# Minibinder mutations against a PemK-like protein

The target was a PemK-like protein from Rhodospirillales.

Target sequence: MPTFEPLEVVTVPFPFVERPVLKRRPAVVISRPVRQDRLGLIWVVMITSARNEAWPGDIPVADITLAGLSRPSVIRPCKMSVIEPAEIRAIGRLDADGIDALTRALAEILPPLQPPALRP

Starting binder sequence: MSKEFELTALLKKPSLPVLEGLLAALQVAMLAVDPEVKPKSKEELKKFLTKEGTRRVRYGNRNIEIIVKKKKDFYRITFRVVKE

Structure prediction before any mutation:
Amino acid sequence: MPTFEPLEVVTVPFPFVERPVLKRRPAVVISRPVRQDRLGLIWVVMITSARNEAWPGDIPVADITLAGLSRPSVIRPCKMSVIEPAEIRAIGRLDADGIDALTRALAEILPPLQPPALRP
Amino acid sequence: MSKEFELTALLKKPSLPVLEGLLAALQVAMLAVDPEVKPKSKEELKKFLTKEGTRRVRYGNRNIEIIVKKKKDFYRITFRVVKE
């Protein structure tokens, strides 16, 4: 079963399309490989075009080339998905600014999940 | 009507490990809504997966919209935390 490292940028299928499978969306992996293998699911935070209507906490992707993206994009921490591993393809990784901002955003959104940076 | 958080699961061919993974993700989402609420049993959580449509339920101190859509080729479940 394929696994992906946290903070890799991947493409995932977009769920409401019955038409040809040309609609894949970028996302950032936030689950660890051990969880992915045991649970059969990969947890991701969605990425979308910077031209779309903003949601709270959107984070601009500073280095879209490193992320494997072709246009101005934002990470959307308030929009998460869980996807089966067979449907996922790796395309890049986040830059350091994106990693820092996403880590803080996850800590604010999901405090009971204990972001790693908050432990002494 | 502002959304605080949204989790969407997309399943093409759910297997037992995939369903257990989804139930674990649902537990995490429910604890994010209210950390003092007791975890629901697998039996109780499975009820959210079996009925297509949109439901709005009170869970701890928050309202949750649960949207289940079955299509020919996939099964989609969305959990959305909404403001009162």
């Amino acid at each position: 079963m394929p696994t992906f490292e946290p903070l890799e940028v991947v493409t995932v299928p977009f769920p409401f399309v019955e038409r040809p499978v040309l609609k894949r969306r970028p996302a950032v992996v936030i689950s660890r490989p051990v969880r992915q293998d045991r649970l059969g699911l990969i947890w991701v935070v969605m990425i979308t075009s910077a031209r779309n209507e903003a949601w709270p906490g959107d984070i601009p992707v500073a280095d879209i080339t490193l992320a494997g993206l072709s246009r101005p994009s934002v990470i959307r921490p308030c929009k998460m998905s869980v996807i089966e591993p067979a449907e996922i393809r790796a395309i890049g990784r986040l830059d350091a600014d994106g990693i820092d901002a996403l880590t803080r955003a996850l800590a604010e959104i999901l405090p009971p999940l204990q972001p790693p940076a908050l432990r002494p | 009507m502002s959304k605080e958080f949204e989790l969407t699961a997309l399943l093409k061919k759910p297997s037992l490990p995939v369903l257990e993974g989804l139930l674990a993700a649902l537990q995490v989402a429910m604890l994010a809504v209210d950390p003092e609420v007791k975890p629901k049993s697998k039996e109780e959580l499975k009820k959210f997966l079996t009925k297509e449509g949109t439901r709005r339920v009170r869970y701890g101190n928050r309202n949750i919209e649960i949207i289940v859509k079955k299509k020919k080729d996939f099964y989609r479940i969305t959990f959305r935390v909404v403001k009162e």

All structures and binding effects here were computed rather than measured, so they are plausible estimates at best.

## L7N/K13R/A25K

L7N/K13R/A25K was predicted to bind more weakly than the starting design, which served as the initial reference. Binder Leu7 had rested against target Trp43, Met80 and Ser81, and binder Ala25 against the same tryptophan. The candidate could not be placed reliably, perhaps because asparagine and lysine suited this largely nonpolar patch poorly.

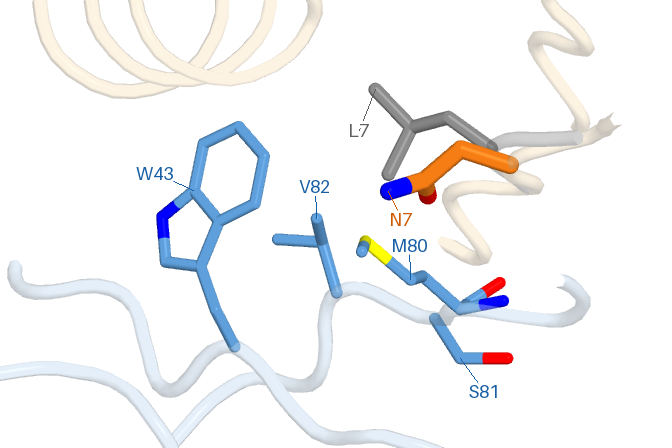
L7N, with the old side chain in gray, the new one in orange, and target Trp43, Met80, Ser81 and Val82 in blue. Only one of the repeated predictions is pictured each time, with dashes for its possible hydrogen bonds; the text counts only contacts that most of the models share.

## F5L/E6Q/L7E/G21N

F5L/E6Q/L7E/G21N was computed to be strongly unfavorable, and its binding mode was uncertain. It shrank binder Phe5, which had lain against target Met80 and Ile109, and put a charge in place of binder Leu7. Either change could have disrupted the hydrophobic face of the binder's first strand.

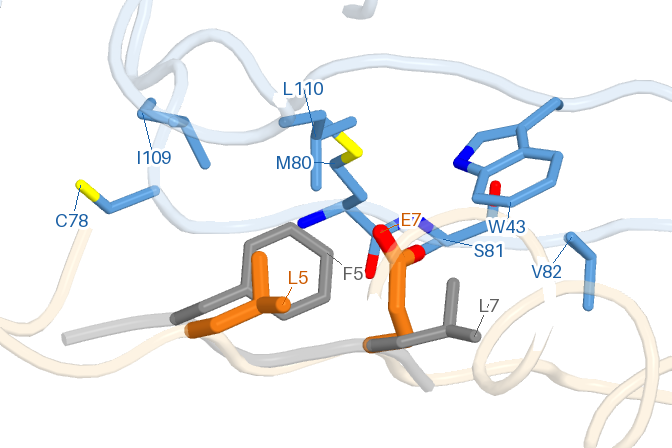
L7E and F5L, laid onto the earlier design's pose, near target Trp43, Met80 and Ile109.

## F5L/E6A/A32M

With F5L/E6A/A32M, predicted binding was weaker, and no dependable pose emerged. Binder Glu6 had bonded to target Cys78 and Met80 through its backbone, as alanine also could in principle. Losing the ring of binder Phe5, or adding bulk near target Leu110 and Pro112, may have mattered more.

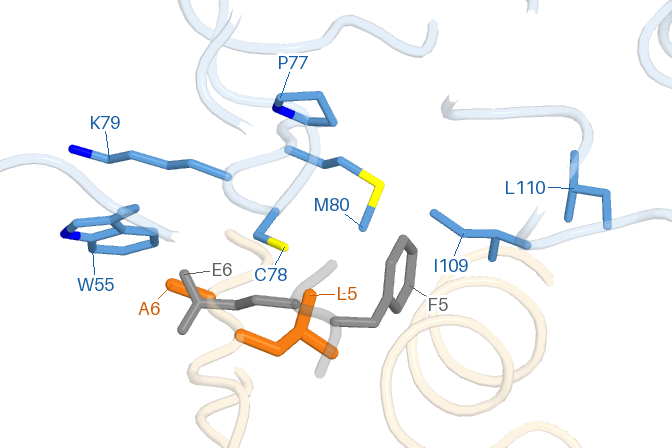
E6A and F5L with target Trp55, Cys78, Lys79, Met80 and Ile109.

## L7E/A24E/A32E/F74V

L7E/A24E/A32E/F74V was predicted to bind far more weakly. Its contacts could not be determined, but every new glutamate replaced a residue near hydrophobic target side chains. The cost of removing water from a carboxylate was a likely cause, especially beside target Trp43 and Met80.

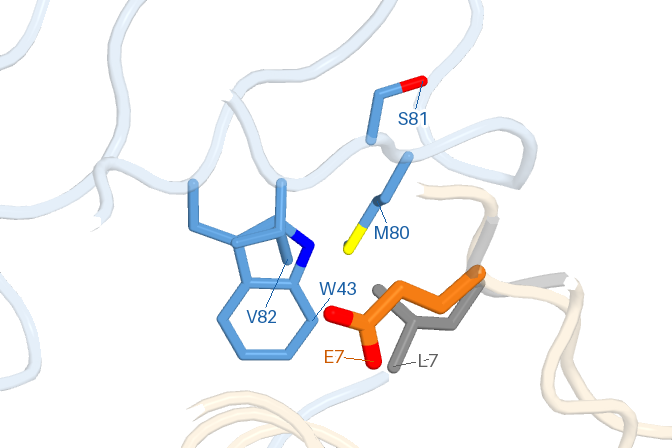
L7E beside target Trp43, Met80, Ser81 and Val82.

## K3L/L11V/G21M/A24D

K3L/L11V/G21M/A24D was predicted to bind more tightly and became the reference. In the binder's first helix, Gly21 had only grazed target Leu39 and Leu41, whereas methionine packed against both and against Trp43. Covering this nonpolar patch plausibly helped, although the mutation was not tested alone.

Binder Glu6 also gained a salt bridge to target Lys79. The candidate tolerated several losses: binder position 3 left target Trp55, binder Leu7 left target Trp43 and Ser81, and binder Lys12 lost its salt bridge to target Glu87.

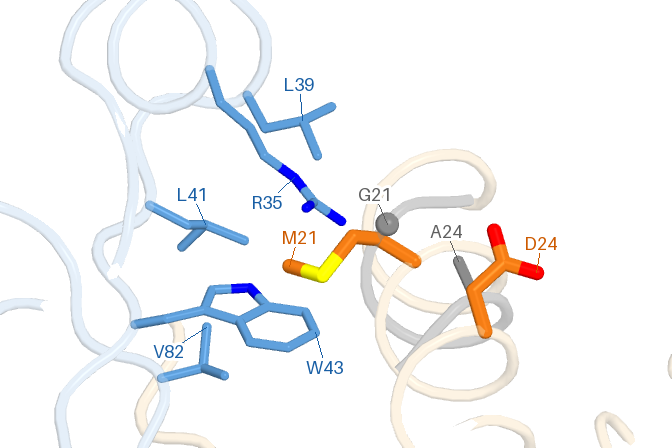
G21M and A24D near target Leu39, Leu41 and Trp43, with the old binder laid onto the new pose.

## S2K/A29V/F48L/K71W

S2K/A29V/F48L/K71W was computed to be favorable and was carried forward. Of the new residues, only Trp71, on the binder's third strand, consistently reached the target, packing against its Arg19. A broad indole can lie along an arginine, whereas lysine would tend to repel it. That may explain the gain, though the other mutations could have acted through the binder's fold.

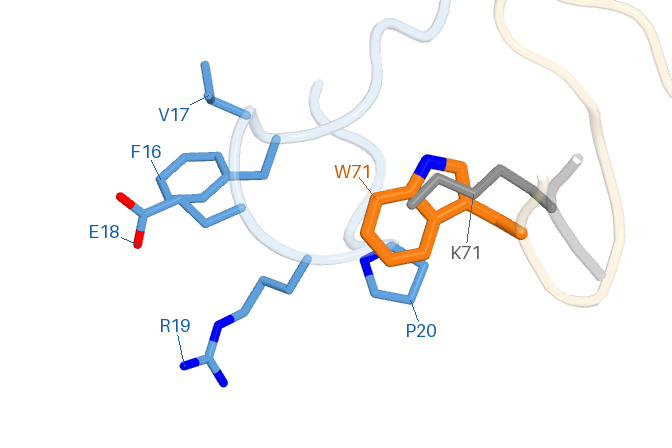
K71W beside the target stretch from Phe16 to Pro20, including Arg19.

## F5S/V28Y/L31F/W71E

F5S/V28Y/L31F/W71E weakened predicted binding. Binder Ser5 hydrogen-bonded to the backbone of target Cys78 but lacked phenylalanine's packing on target Met80 and Ile109, and binder Glu71 let go of target Arg19. The new rings at binder positions 28 and 31 both reached target Ile109, apparently without making up the loss.

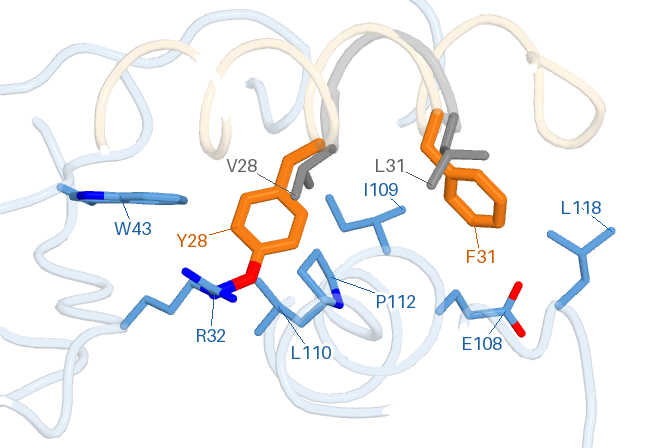
V28Y and L31F near target Trp43, Glu108, Ile109 and Leu110, with the old binder laid onto the new pose.

## E6V/K12Y/V28M

E6V/K12Y/V28M was computed to be unfavorable. Binder Val6 kept the backbone hydrogen bonds and met target Trp55, but the salt bridge to target Lys79 was gone, a possible cause. Binder Tyr12 made only glancing contact, while binder Met28 traded target Leu110 for Pro115.

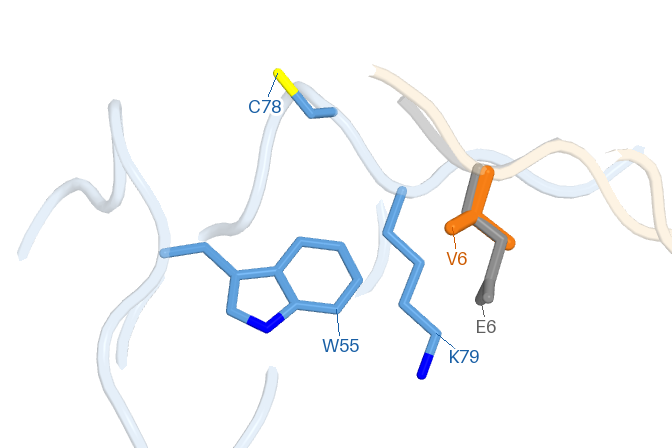
E6V with target Trp55, Cys78 and Lys79.

## T8F/A9S/W71Y

T8F/A9S/W71Y left predicted binding about the same and was not kept. Binder Phe8 added packing across target Phe14, Met46 and Lys79 through Ser81, and binder Ser9 hydrogen-bonded to the backbone of target Val82. Binder Tyr71 lay on target Pro15 instead of Arg19. The extra contacts brought no clear benefit.

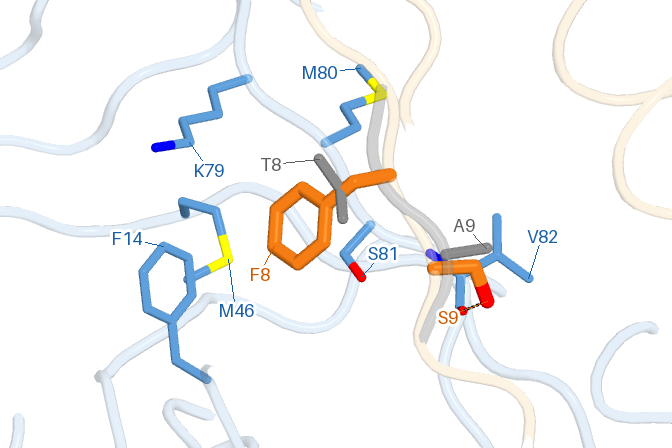
T8F and A9S near target Phe14, Met46, Ser81 and Val82.

## V28S/K69R/F74Y

V28S/K69R/F74Y was predicted to bind more tightly and replaced the reference. Binder Phe74 had lacked a lasting contact, but tyrosine packed against target Glu87 and hydrogen-bonded to it, as its added hydroxyl allows. Binder Ser28 kept target Leu113 while giving up Leu110, and binder Arg69 stayed off the interface.

Elsewhere, binder Thr8, Leu10 and Met21 gained packing on target Pro15, Leu22 and Trp43, respectively. Both the new hydrogen bond and a resettling around the smaller serine could have contributed.

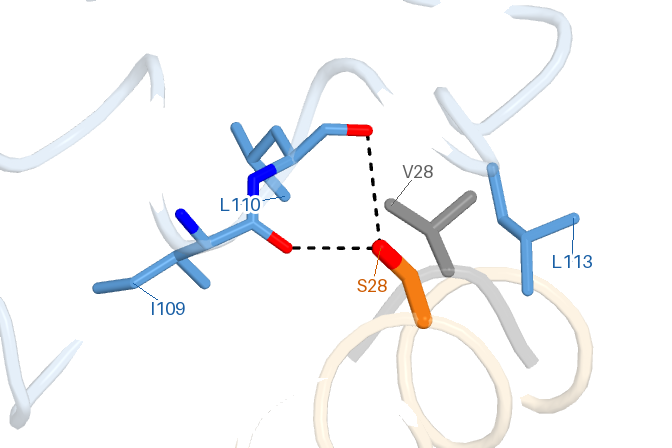
V28S with target Ile109, Leu110 and Leu113.

## K2R/V11I/D24A/V29M

For K2R/V11I/D24A/V29M, the computed effect was unfavorable. Binder Ile11 met target Leu41 as valine had. Binder Met29 newly reached target Met80 and Leu110, but binder Phe5 lost target Met80 and binder Leu7 lost target Trp43. The longer side chain may have displaced existing packing.

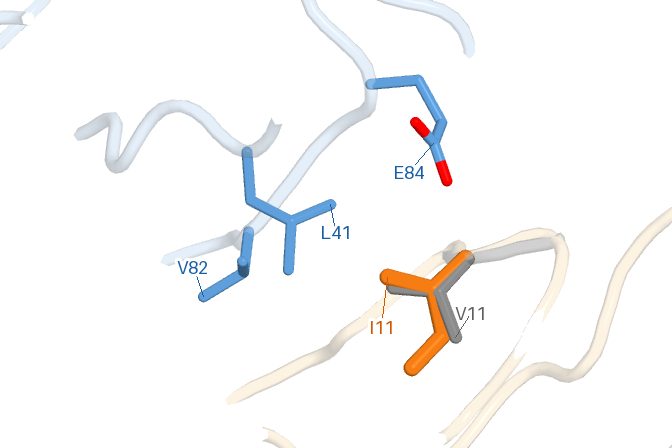
V11I near target Leu41, Val82 and Glu84.

## E6L/V11G/K12R/M21I

E6L/V11G/K12R/M21I was predicted to bind much more weakly. Binder Leu6 preserved the contacts of glutamate, and binder Arg12 formed a salt bridge with target Glu87. However, binder Gly11 lost target Leu41, and binder Ile21 sat on that leucine instead of target Leu39 and Trp43. Glycine may have both removed packing and loosened the end of the strand.

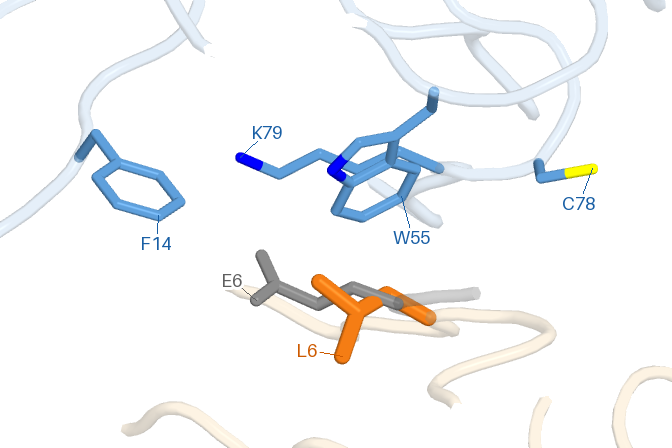
E6L with target Phe14, Trp55, Cys78 and Lys79.

## E4Y/L7R/A25D/S28V

E4Y/L7R/A25D/S28V was computed to be highly unfavorable. Binder Leu7 and Ala25 had both packed against target Trp43, but arginine retained only target Met80 and aspartate scarcely brushed the tryptophan. Together with the earlier candidates, this suggested that the patch tolerated neither sign of charge.

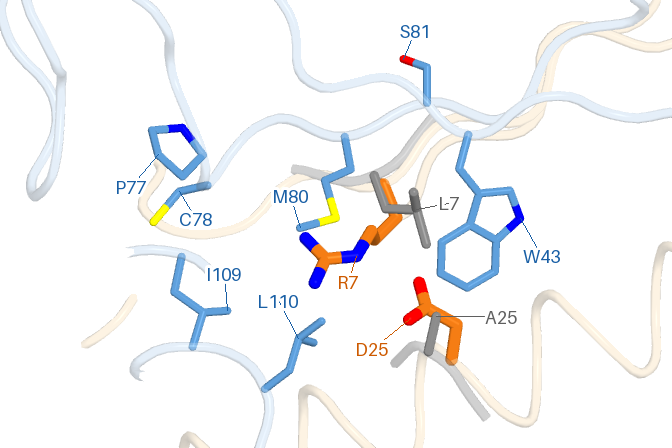
L7R and A25D near target Trp43, Met80 and Leu110.

## A32P/T54I/V57I

Predicted binding was far weaker with A32P/T54I/V57I. The contacts offered little explanation, as binder Ala32 had only skimmed target Ile109 and the other sites lay off the interface. Proline may have distorted the first helix. Elsewhere, binder Glu6 and Thr8 lost their packing on target Lys79 and Pro15, respectively.

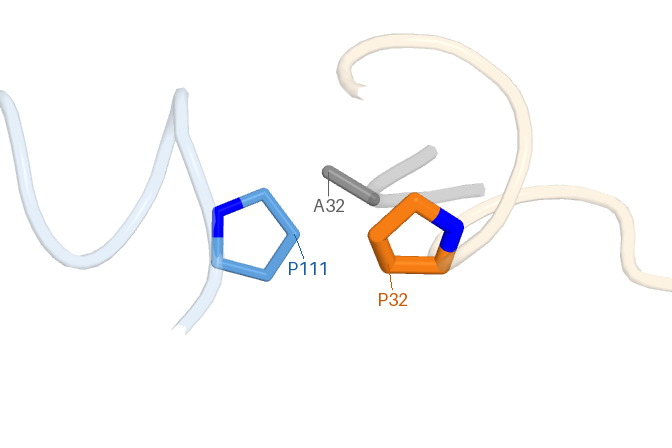
A32P near target Pro111, with the old binder laid onto the new pose.

## L3M/M21I/A25I/V29I

L3M/M21I/A25I/V29I was computed to be roughly neutral, so the reference stayed. The main partners were preserved: binder Met3 lay on target Trp55, binder Ile21 on target Leu39 and Trp43, and binder Ile25 on target Trp43. These sites seemed to accept different nonpolar shapes.

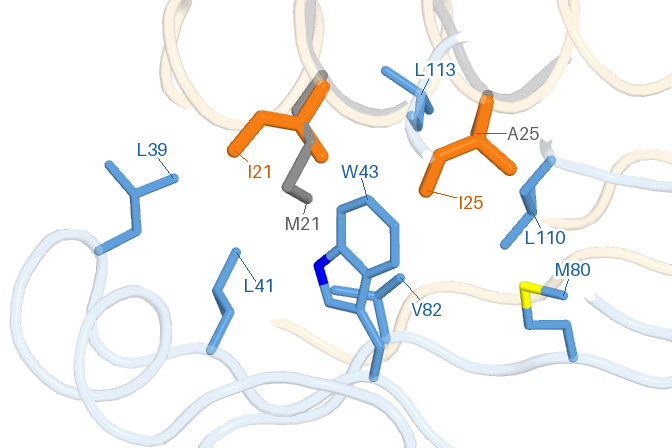
M21I and A25I near target Leu39, Leu41 and Trp43.

## F5Y/T8Y/V11R/W71Y

F5Y/T8Y/V11R/W71Y was predicted to bind far more weakly. Binder Tyr5 lost target Met80, binder Arg11 exchanged target Leu41 for a salt bridge with Glu84, and binder Tyr71 lacked tryptophan's packing on target Pro15, Pro20 and Leu22. A ring at binder position 8 had been tolerated alongside W71Y before, so the added polarity at positions 5 and 11 was the likelier cause.

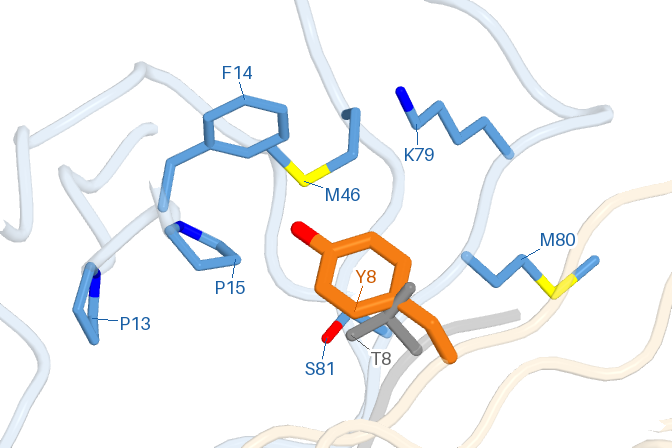
T8Y with target Phe14, Met46 and Ser81.

## E4L/L26Y/L49F

E4L/L26Y/L49F was computed to be unfavorable. Binder position 4 still only grazed target Cys78, and the other sites remained out of contact. Binder Lys12 and Tyr74 lost their packing on target Glu84 and Glu87, respectively, possibly because the larger rings altered the binder's own fold.

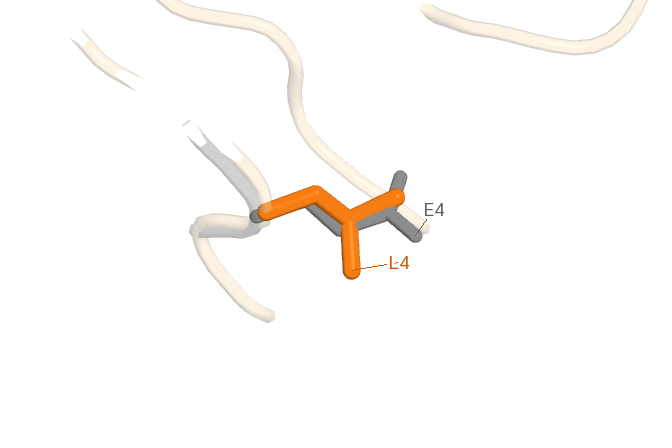
E4L, with no target residue close enough to be drawn.

## Final design

The best design was the V28S/K69R/F74Y candidate, which also carried K3L/L11V/G21M/A24D and S2K/A29V/F48L/K71W. It was predicted to bind far more tightly than the starting design, with a confidently modelled interface.

Final binder sequence: MKLEFELTALVKKPSLPVLEMLLDALQSVMLAVDPEVKPKSKEELKKLLTKEGTRRVRYGNRNIEIIVRKWKDYYRITFRVVKE

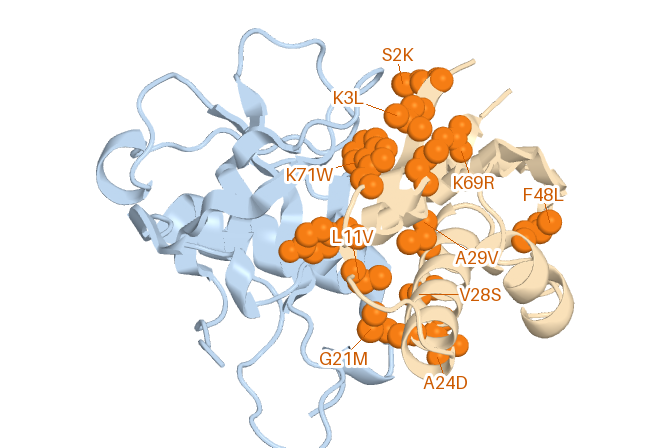
The final complex, with the target in pale blue, the binder in pale orange and side chains that differ from the start as orange spheres.

## What the target wants from a binder

The predictions favored a binder strand whose backbone, at positions 6, 8 and 10, paired with target Cys78, Met80 and Val82. Along it, they favored Phe5 against target Met80 and Ile109, Leu7 against target Trp43 and Met80, and a compact Val11 against target Leu41. Every candidate that replaced binder Phe5, Glu6 or Leu7 fared worse.

On the binder's first helix, the predictions favored nonpolar side chains facing target Trp43: methionine or isoleucine at position 21, and alanine or isoleucine at 25. A small serine suited position 28. On the later strands, they favored Trp71 against target Pro15, Pro20 and Leu22, and Tyr74 hydrogen-bonding to target Glu87.

They disfavored charge at binder positions 7 and 25, glycine or arginine at 11, and proline at 32. Added contacts or salt bridges often failed to offset lost hydrophobic packing. Because mutations always came in groups, each preference for a single position remains an inference.